# Designing a minibinder for a MazG-like family protein

A phenylalanine juts from one helix of our target, a MazG-like family protein, and side chains from two helices of a 66-residue minibinder gather around it.

Target sequence: MSMYKGDFDITKTIRIIERLKSQLLSNVSALFSNMAEGNTGDNNENIDILADIIILSYLLSDRLGVSNEALDVKLINKLRLASLQDAENSEWVQEILTLSKHLNKSRQI

Starting binder: SRAEQVRRDWSNPPKREPLARALDEQERESEEIIANSSSGSERRVAEIYLSLVRAVKAALAAFVAS

That residue is the target's Phe32, while the start of the binder's third helix meets another patch, around the target's Ala82, Asp86 and Trp92. All structures and changes in binding here come from computation, and none has been checked by experiment. Each design is compared with the baseline, the best one so far.

## 1. Ala22→Phe

Problem: Ala22, on the binder's second helix, rests against the target's Ala36. What happens when its methyl group gains an aromatic ring?

Solution: The design is predicted to bind better and becomes the baseline. Phe22 reaches the target's Phe32 and Met35 as well as Ala36, and the binder's Leu52 now meets Phe32. Covering more nonpolar surface probably outweighs the contacts lost elsewhere.

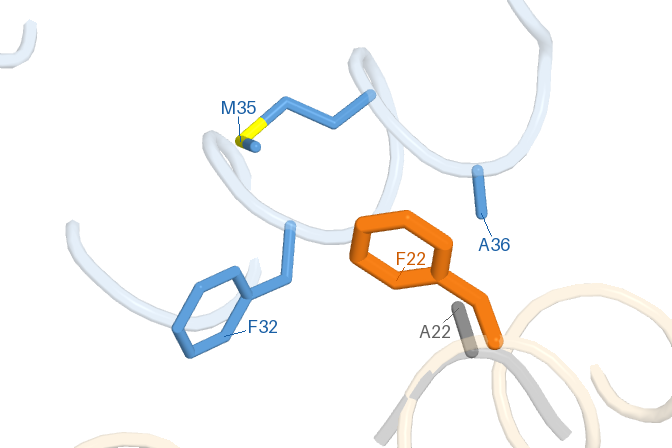
Ala22→Phe beside Phe32, Met35 and Ala36, with the old side chain gray, the new one orange and target residues blue. Only one of the repeated predictions is pictured each time, with dashes for its possible hydrogen bonds; the text follows the consensus of the predictions, so the two can differ.

## 2. Ser41→Lys

Problem: Ser41, early in the binder's third helix, hydrogen-bonds to the target's Asp86 and the backbone of Ala82. How does lysine fare near that aspartate?

Solution: Predicted affinity falls sharply, and serine stays. The binder has no reliable modelled placement, so its new contacts are uncertain. A long lysine may simply not fit where a small hydroxyl makes close hydrogen bonds.

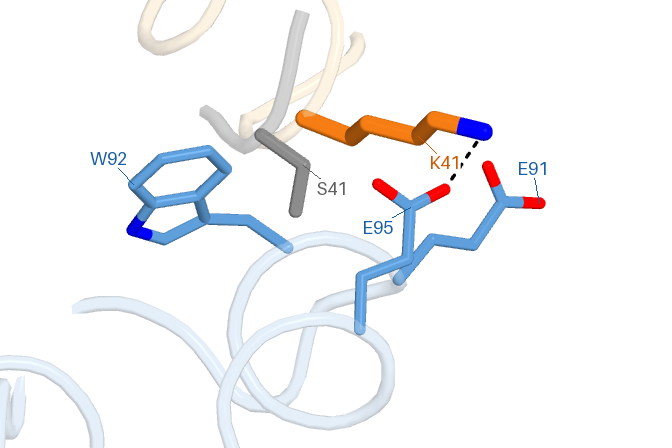
Ser41→Lys, with the old binder overlaid on the new pose and the target's Glu91, Trp92 and Glu95 drawn.

## 3. Pro18→Arg

Problem: Pro18, on the binder's second helix, only grazes the target's Ala36. What does a long, positive side chain do here?

Solution: Predicted affinity rises greatly, and the edit is carried forward. Arg18 forms a salt bridge with the target's Glu37, taking over from the binder's Lys15, while Gln5 and Trp10 gain hydrogen bonds to the target's Asn34 and Ser33. The new charge pair is a likely cause, though removing proline from a helix may also help.

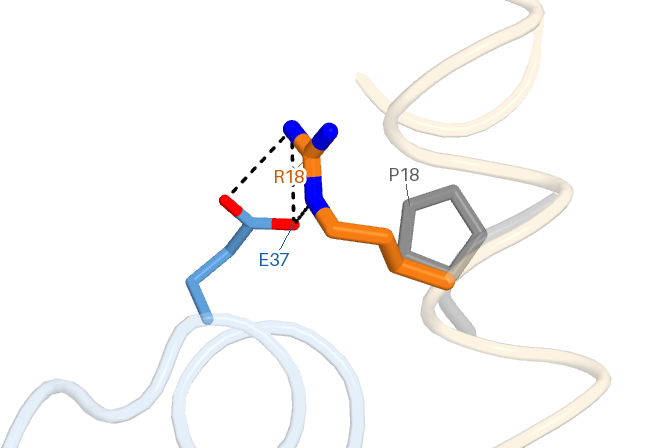
Pro18→Arg with the target's Glu37.

## 4. Leu19→Phe

Problem: The binder's neighboring Leu19 lies against the target's Phe32 and Ala36. What follows from placing another ring in this cluster?

Solution: This design is predicted to bind far worse, so leucine remains. Phe19 touches the target's Phe32 and Ser33, but the binder loses Arg18's salt bridge and Trp10's hydrogen bond. The bulkier ring seems to push its neighbors away from their partners.

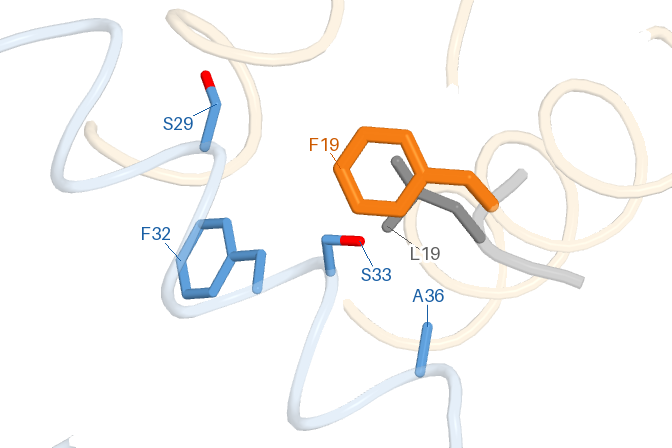
Leu19→Phe among the target's Ser29, Phe32, Ser33 and Ala36.

## 5. Arg44→Tyr

Problem: Arg44, on the binder's third helix, contacts the target's Ala82 and sits near Lys78. How does tyrosine compare?

Solution: The edit is computed to be favorable and joins the baseline. Tyr44 keeps the Ala82 contact, although the binder's Gly40 and Ser41 lose their hydrogen bonds to the target's Asp86. A neutral ring plausibly supplies packing without holding a positive charge next to Lys78.

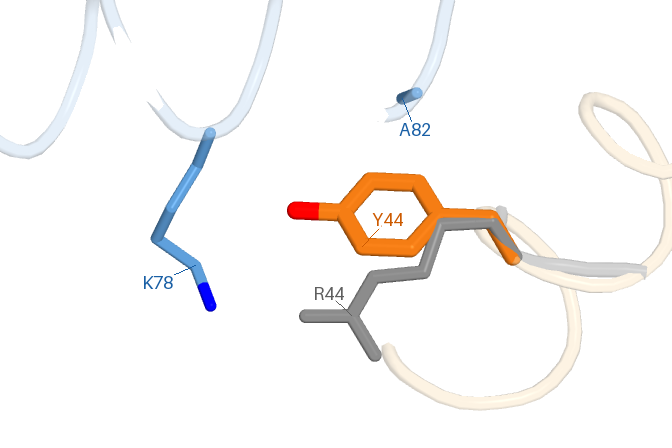
Arg44→Tyr near the target's Lys78 and Ala82.

## 6. Glu42→Ala

Problem: Glu42, also on the binder's third helix, leans on the target's Trp92. What if it is trimmed to a methyl group?

Solution: Predicted affinity is about the same, and the baseline stands. Ala42 hardly reaches Trp92. The binder's Gly40 and Ser41 regain hydrogen bonds to the target's Asp86, while Ser41 loses its bond to Ala82, so gains and losses may cancel.

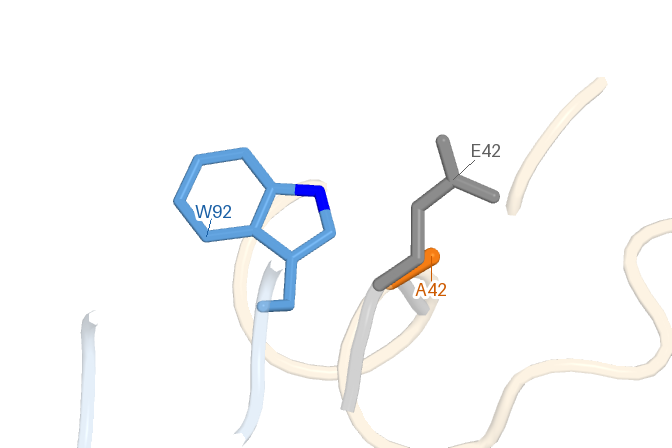
Glu42→Ala beside the target's Trp92.

## 7. Trp10→Leu

Problem: Trp10, on the binder's first helix, touches the target's Ser29 and hydrogen-bonds to Ser33. What is the effect of a smaller, purely nonpolar side chain?

Solution: The edit is computed to be roughly neutral and is not kept. Leu10 has no consistent target contact, but the binder's Asp9 now bonds to Ser33, perhaps making up for the missing indole.

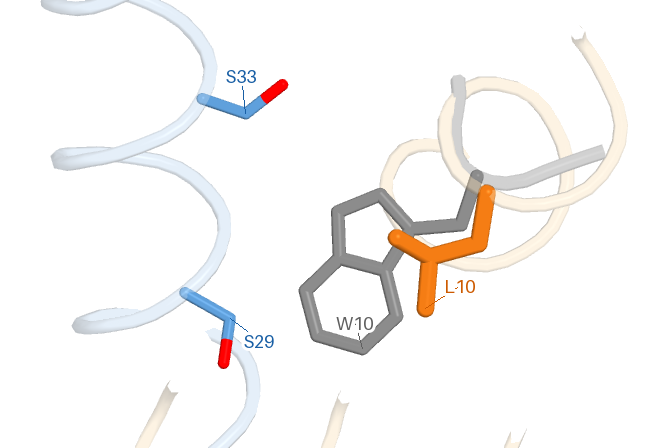
Trp10→Leu with the target's Ser29 and Ser33.

## 8. Tyr44→Asp

Problem: The binder's Tyr44 sits against the target's Ala82, with Lys78 in the vicinity. What does a negative charge do at this position?

Solution: The design is predicted to bind worse, and tyrosine stays. Asp44 hydrogen-bonds to the target's Gln85, but gives up Ala82 and makes no salt bridge with Lys78. Since tyrosine outranks both arginine and aspartate, uncharged packing appears to suit this spot more than either charge.

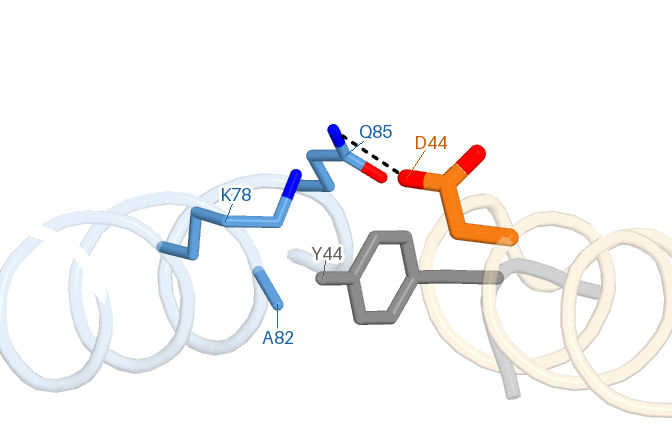
Tyr44→Asp near the target's Lys78, Ala82 and Gln85.

## 9. Ala3→Gln

Problem: Ala3, near the beginning of the binder's first helix, just brushes the target's Ser26. Does a longer polar side chain change anything?

Solution: Predicted affinity holds steady, leaving the baseline as it is. Gln3 makes a hydrogen bond to the target's Ser22. At the edge of an interface, such a bond probably does little more than replace one with water.

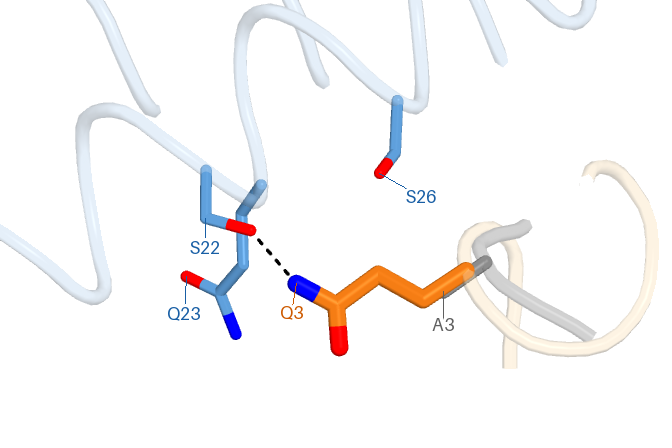
Ala3→Gln with the target's Ser22, Gln23 and Ser26.

## 10. Gly40→His

Problem: Gly40 opens the binder's third helix, and its backbone hydrogen-bonds to that of the target's Gln85. What comes of adding a side chain?

Solution: The design is predicted to bind about equally well, so glycine remains. His40 touches the target's Ala82 and bonds through its backbone to Asp86, which the binder's Ser41 also engages again. These extra contacts do not explain the level result.

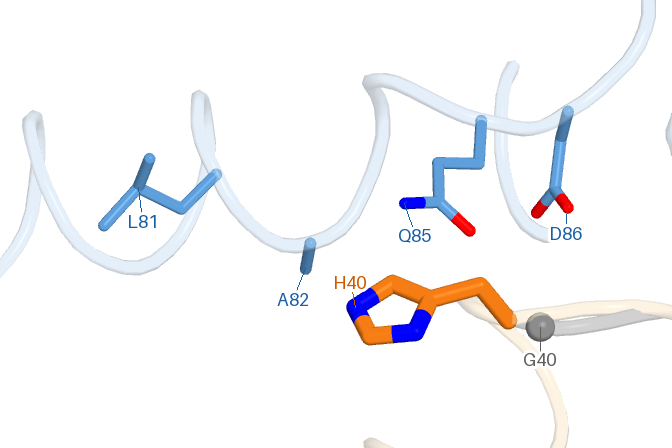
Gly40→His among the target's Leu81, Ala82, Gln85 and Asp86.

## 11. Glu42→Tyr

Problem: Return to the binder's Glu42, lying against the target's Trp92. How does an aromatic partner for that tryptophan perform?

Solution: There is little change in predicted affinity, and the edit is set aside. Tyr42 also contacts Trp92, and the binder's Gly40 and Ser41 recover their bonds to the target's Asp86. With glutamate, alanine and tyrosine all comparable, position 42 looks permissive.

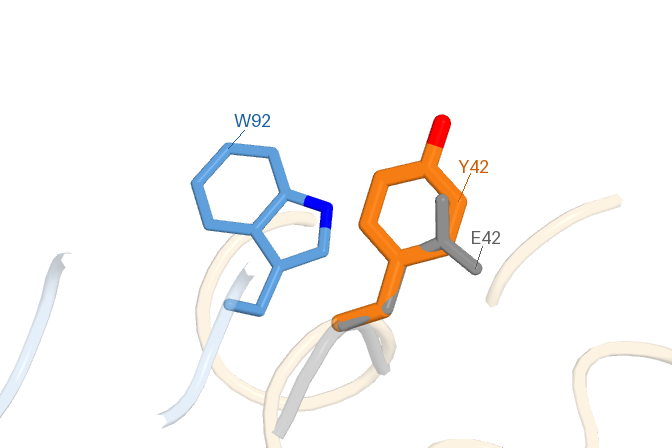
Glu42→Tyr beside the target's Trp92.

## 12. Val56→Tyr

Problem: Val56, farther along the binder's third helix, nestles among the target's Val28, Ser29 and Phe32. What happens with tyrosine in its place?

Solution: The edit is computed to be strongly unfavorable, and valine is retained. Tyr56 reaches the target's Leu25 but leaves Val28, and the binder's Trp10 loses hold of Ser29 and Ser33. The space is probably too tight for a large ring, whose intrusion would disturb the first helix too.

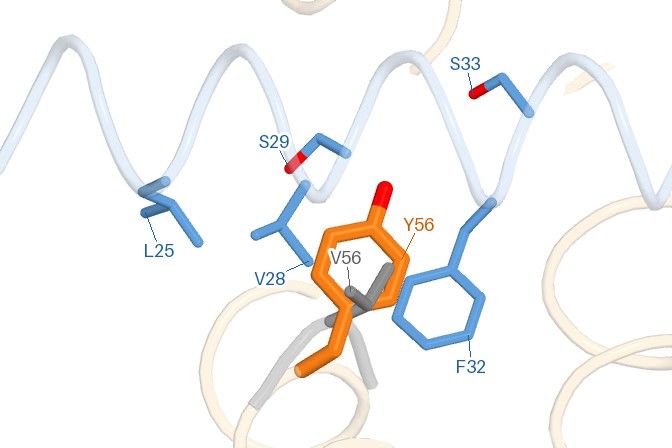
Val56→Tyr among the target's Leu25, Val28, Ser29, Phe32 and Ser33.

## 13. Arg2→Ala

Problem: Arg2, on the binder's first helix, forms a salt bridge with the target's Asp52, hydrogen-bonds to Asn27 and touches Ser26, Ala30 and Ile49. How does alanine compare?

Solution: Predicted binding is essentially unchanged, and the baseline keeps arginine. Ala2 retains only contacts with Ser26 and Asn27. The contacts alone do not account for this, though the cost of immobilizing and dehydrating arginine may offset what it provides.

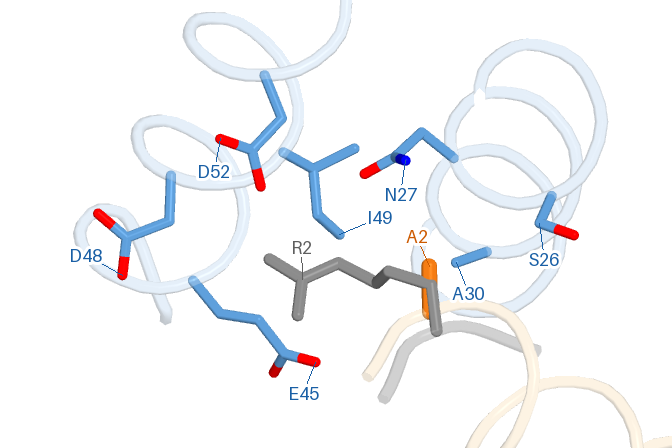
Arg2→Ala with target residues including Ser26, Asn27, Ala30, Ile49 and Asp52.

## 14. Phe22→Tyr

Problem: In the current baseline, the binder's Phe22 covers the target's Met35 and Ala36. Does a hydroxyl on the ring matter?

Solution: The two designs are predicted to bind similarly, so phenylalanine stays. Tyr22 keeps both contacts and also touches the target's Phe32. The ring they share presumably does the work.

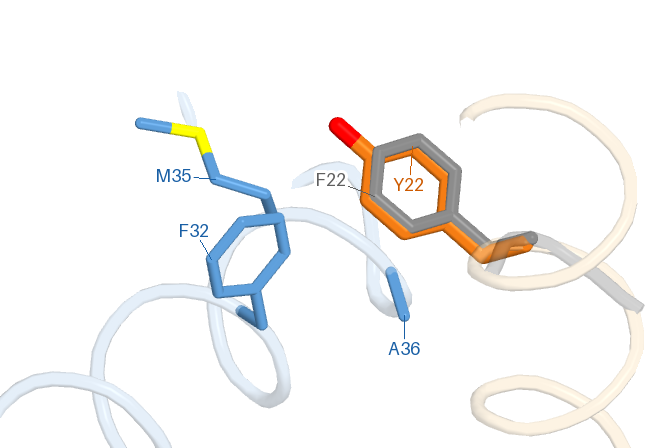
Phe22→Tyr beside the target's Phe32, Met35 and Ala36.

## 15. Ala3→Pro

Problem: The binder's Ala3 makes only glancing contact with the target's Ser26. What does proline do at this point in a helix?

Solution: Computed affinity scarcely moves, and alanine remains. Pro3 rests on the target's Gln23 and Ser26, while other contacts along the binder's first helix reshuffle. Proline is often tolerated in a helix's first turn, where no backbone NH is needed for helical bonding, and that may apply here.

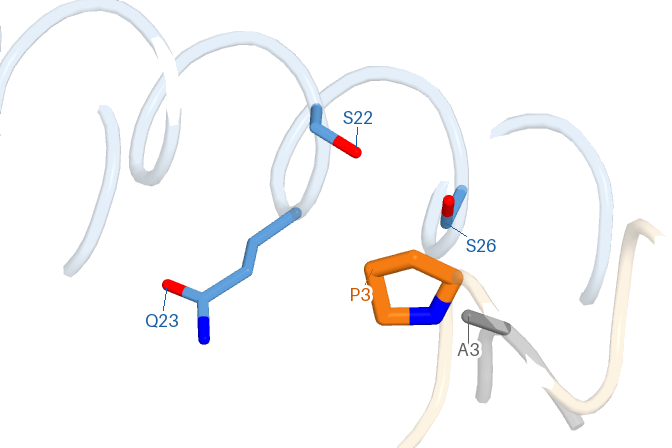
Ala3→Pro with the target's Ser22, Gln23 and Ser26.

## 16. Phe22→Leu

Problem: The binder's Phe22 presents a ring to the target's Met35 and Ala36. What if a branched aliphatic side chain takes over?

Solution: The edit is computed to make little difference and is not adopted. Leu22 touches the same pair of residues. Taken together, the variants suggest that this position benefits from more nonpolar bulk than alanine offers, whether aromatic or not.

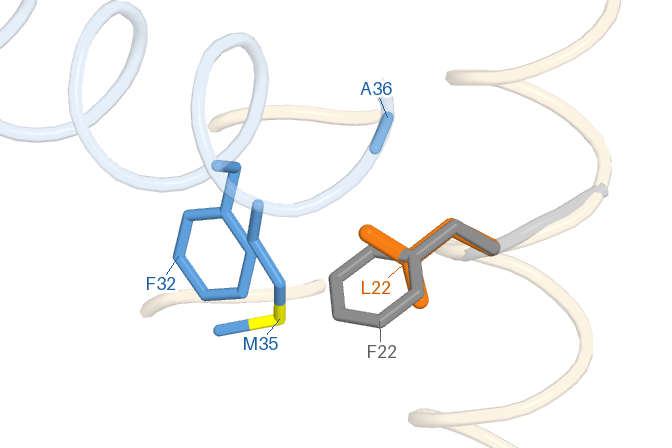
Phe22→Leu beside the target's Phe32, Met35 and Ala36.

## What does this target want from a binder?

The best design overall carries Pro18→Arg + Ala22→Phe + Arg44→Tyr. It is predicted to bind far better than the start, and its interface is modelled with confidence.

Final binder: SRAEQVRRDWSNPPKRERLARFLDEQERESEEIIANSSSGSERYVAEIYLSLVRAVKAALAAFVAS

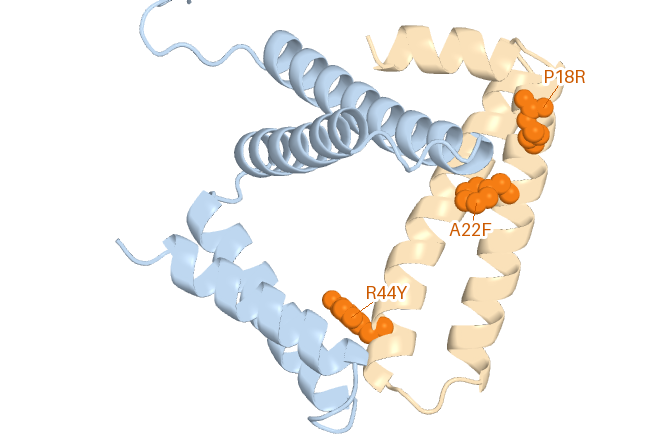
The whole final complex, with the target pale blue, the binder pale orange and side chains that differ from the start as orange spheres.

The predictions favor a closely fitted nonpolar cluster around the target's Phe32. The binder's Leu19 and Val56 belong to it, along with Leu23, Tyr49, Leu52 and Val53, which are not varied here. Beside the cluster, binder position 22 suits phenylalanine, tyrosine or leucine, each large enough to reach the target's Met35, and position 18 suits an arginine paired with the target's Glu37.

At the other patch, the predictions favor a small hydrogen-bonding serine at binder position 41 and a neutral tyrosine at 44, against the target's Ala82. Binder positions 2, 3, 10, 40 and 42 accept the replacements tried with little predicted effect, even when contacts come or go. The choices to avoid, on these predictions, are bulky rings at 19 and 56, lysine at 41, and arginine or aspartate at 44.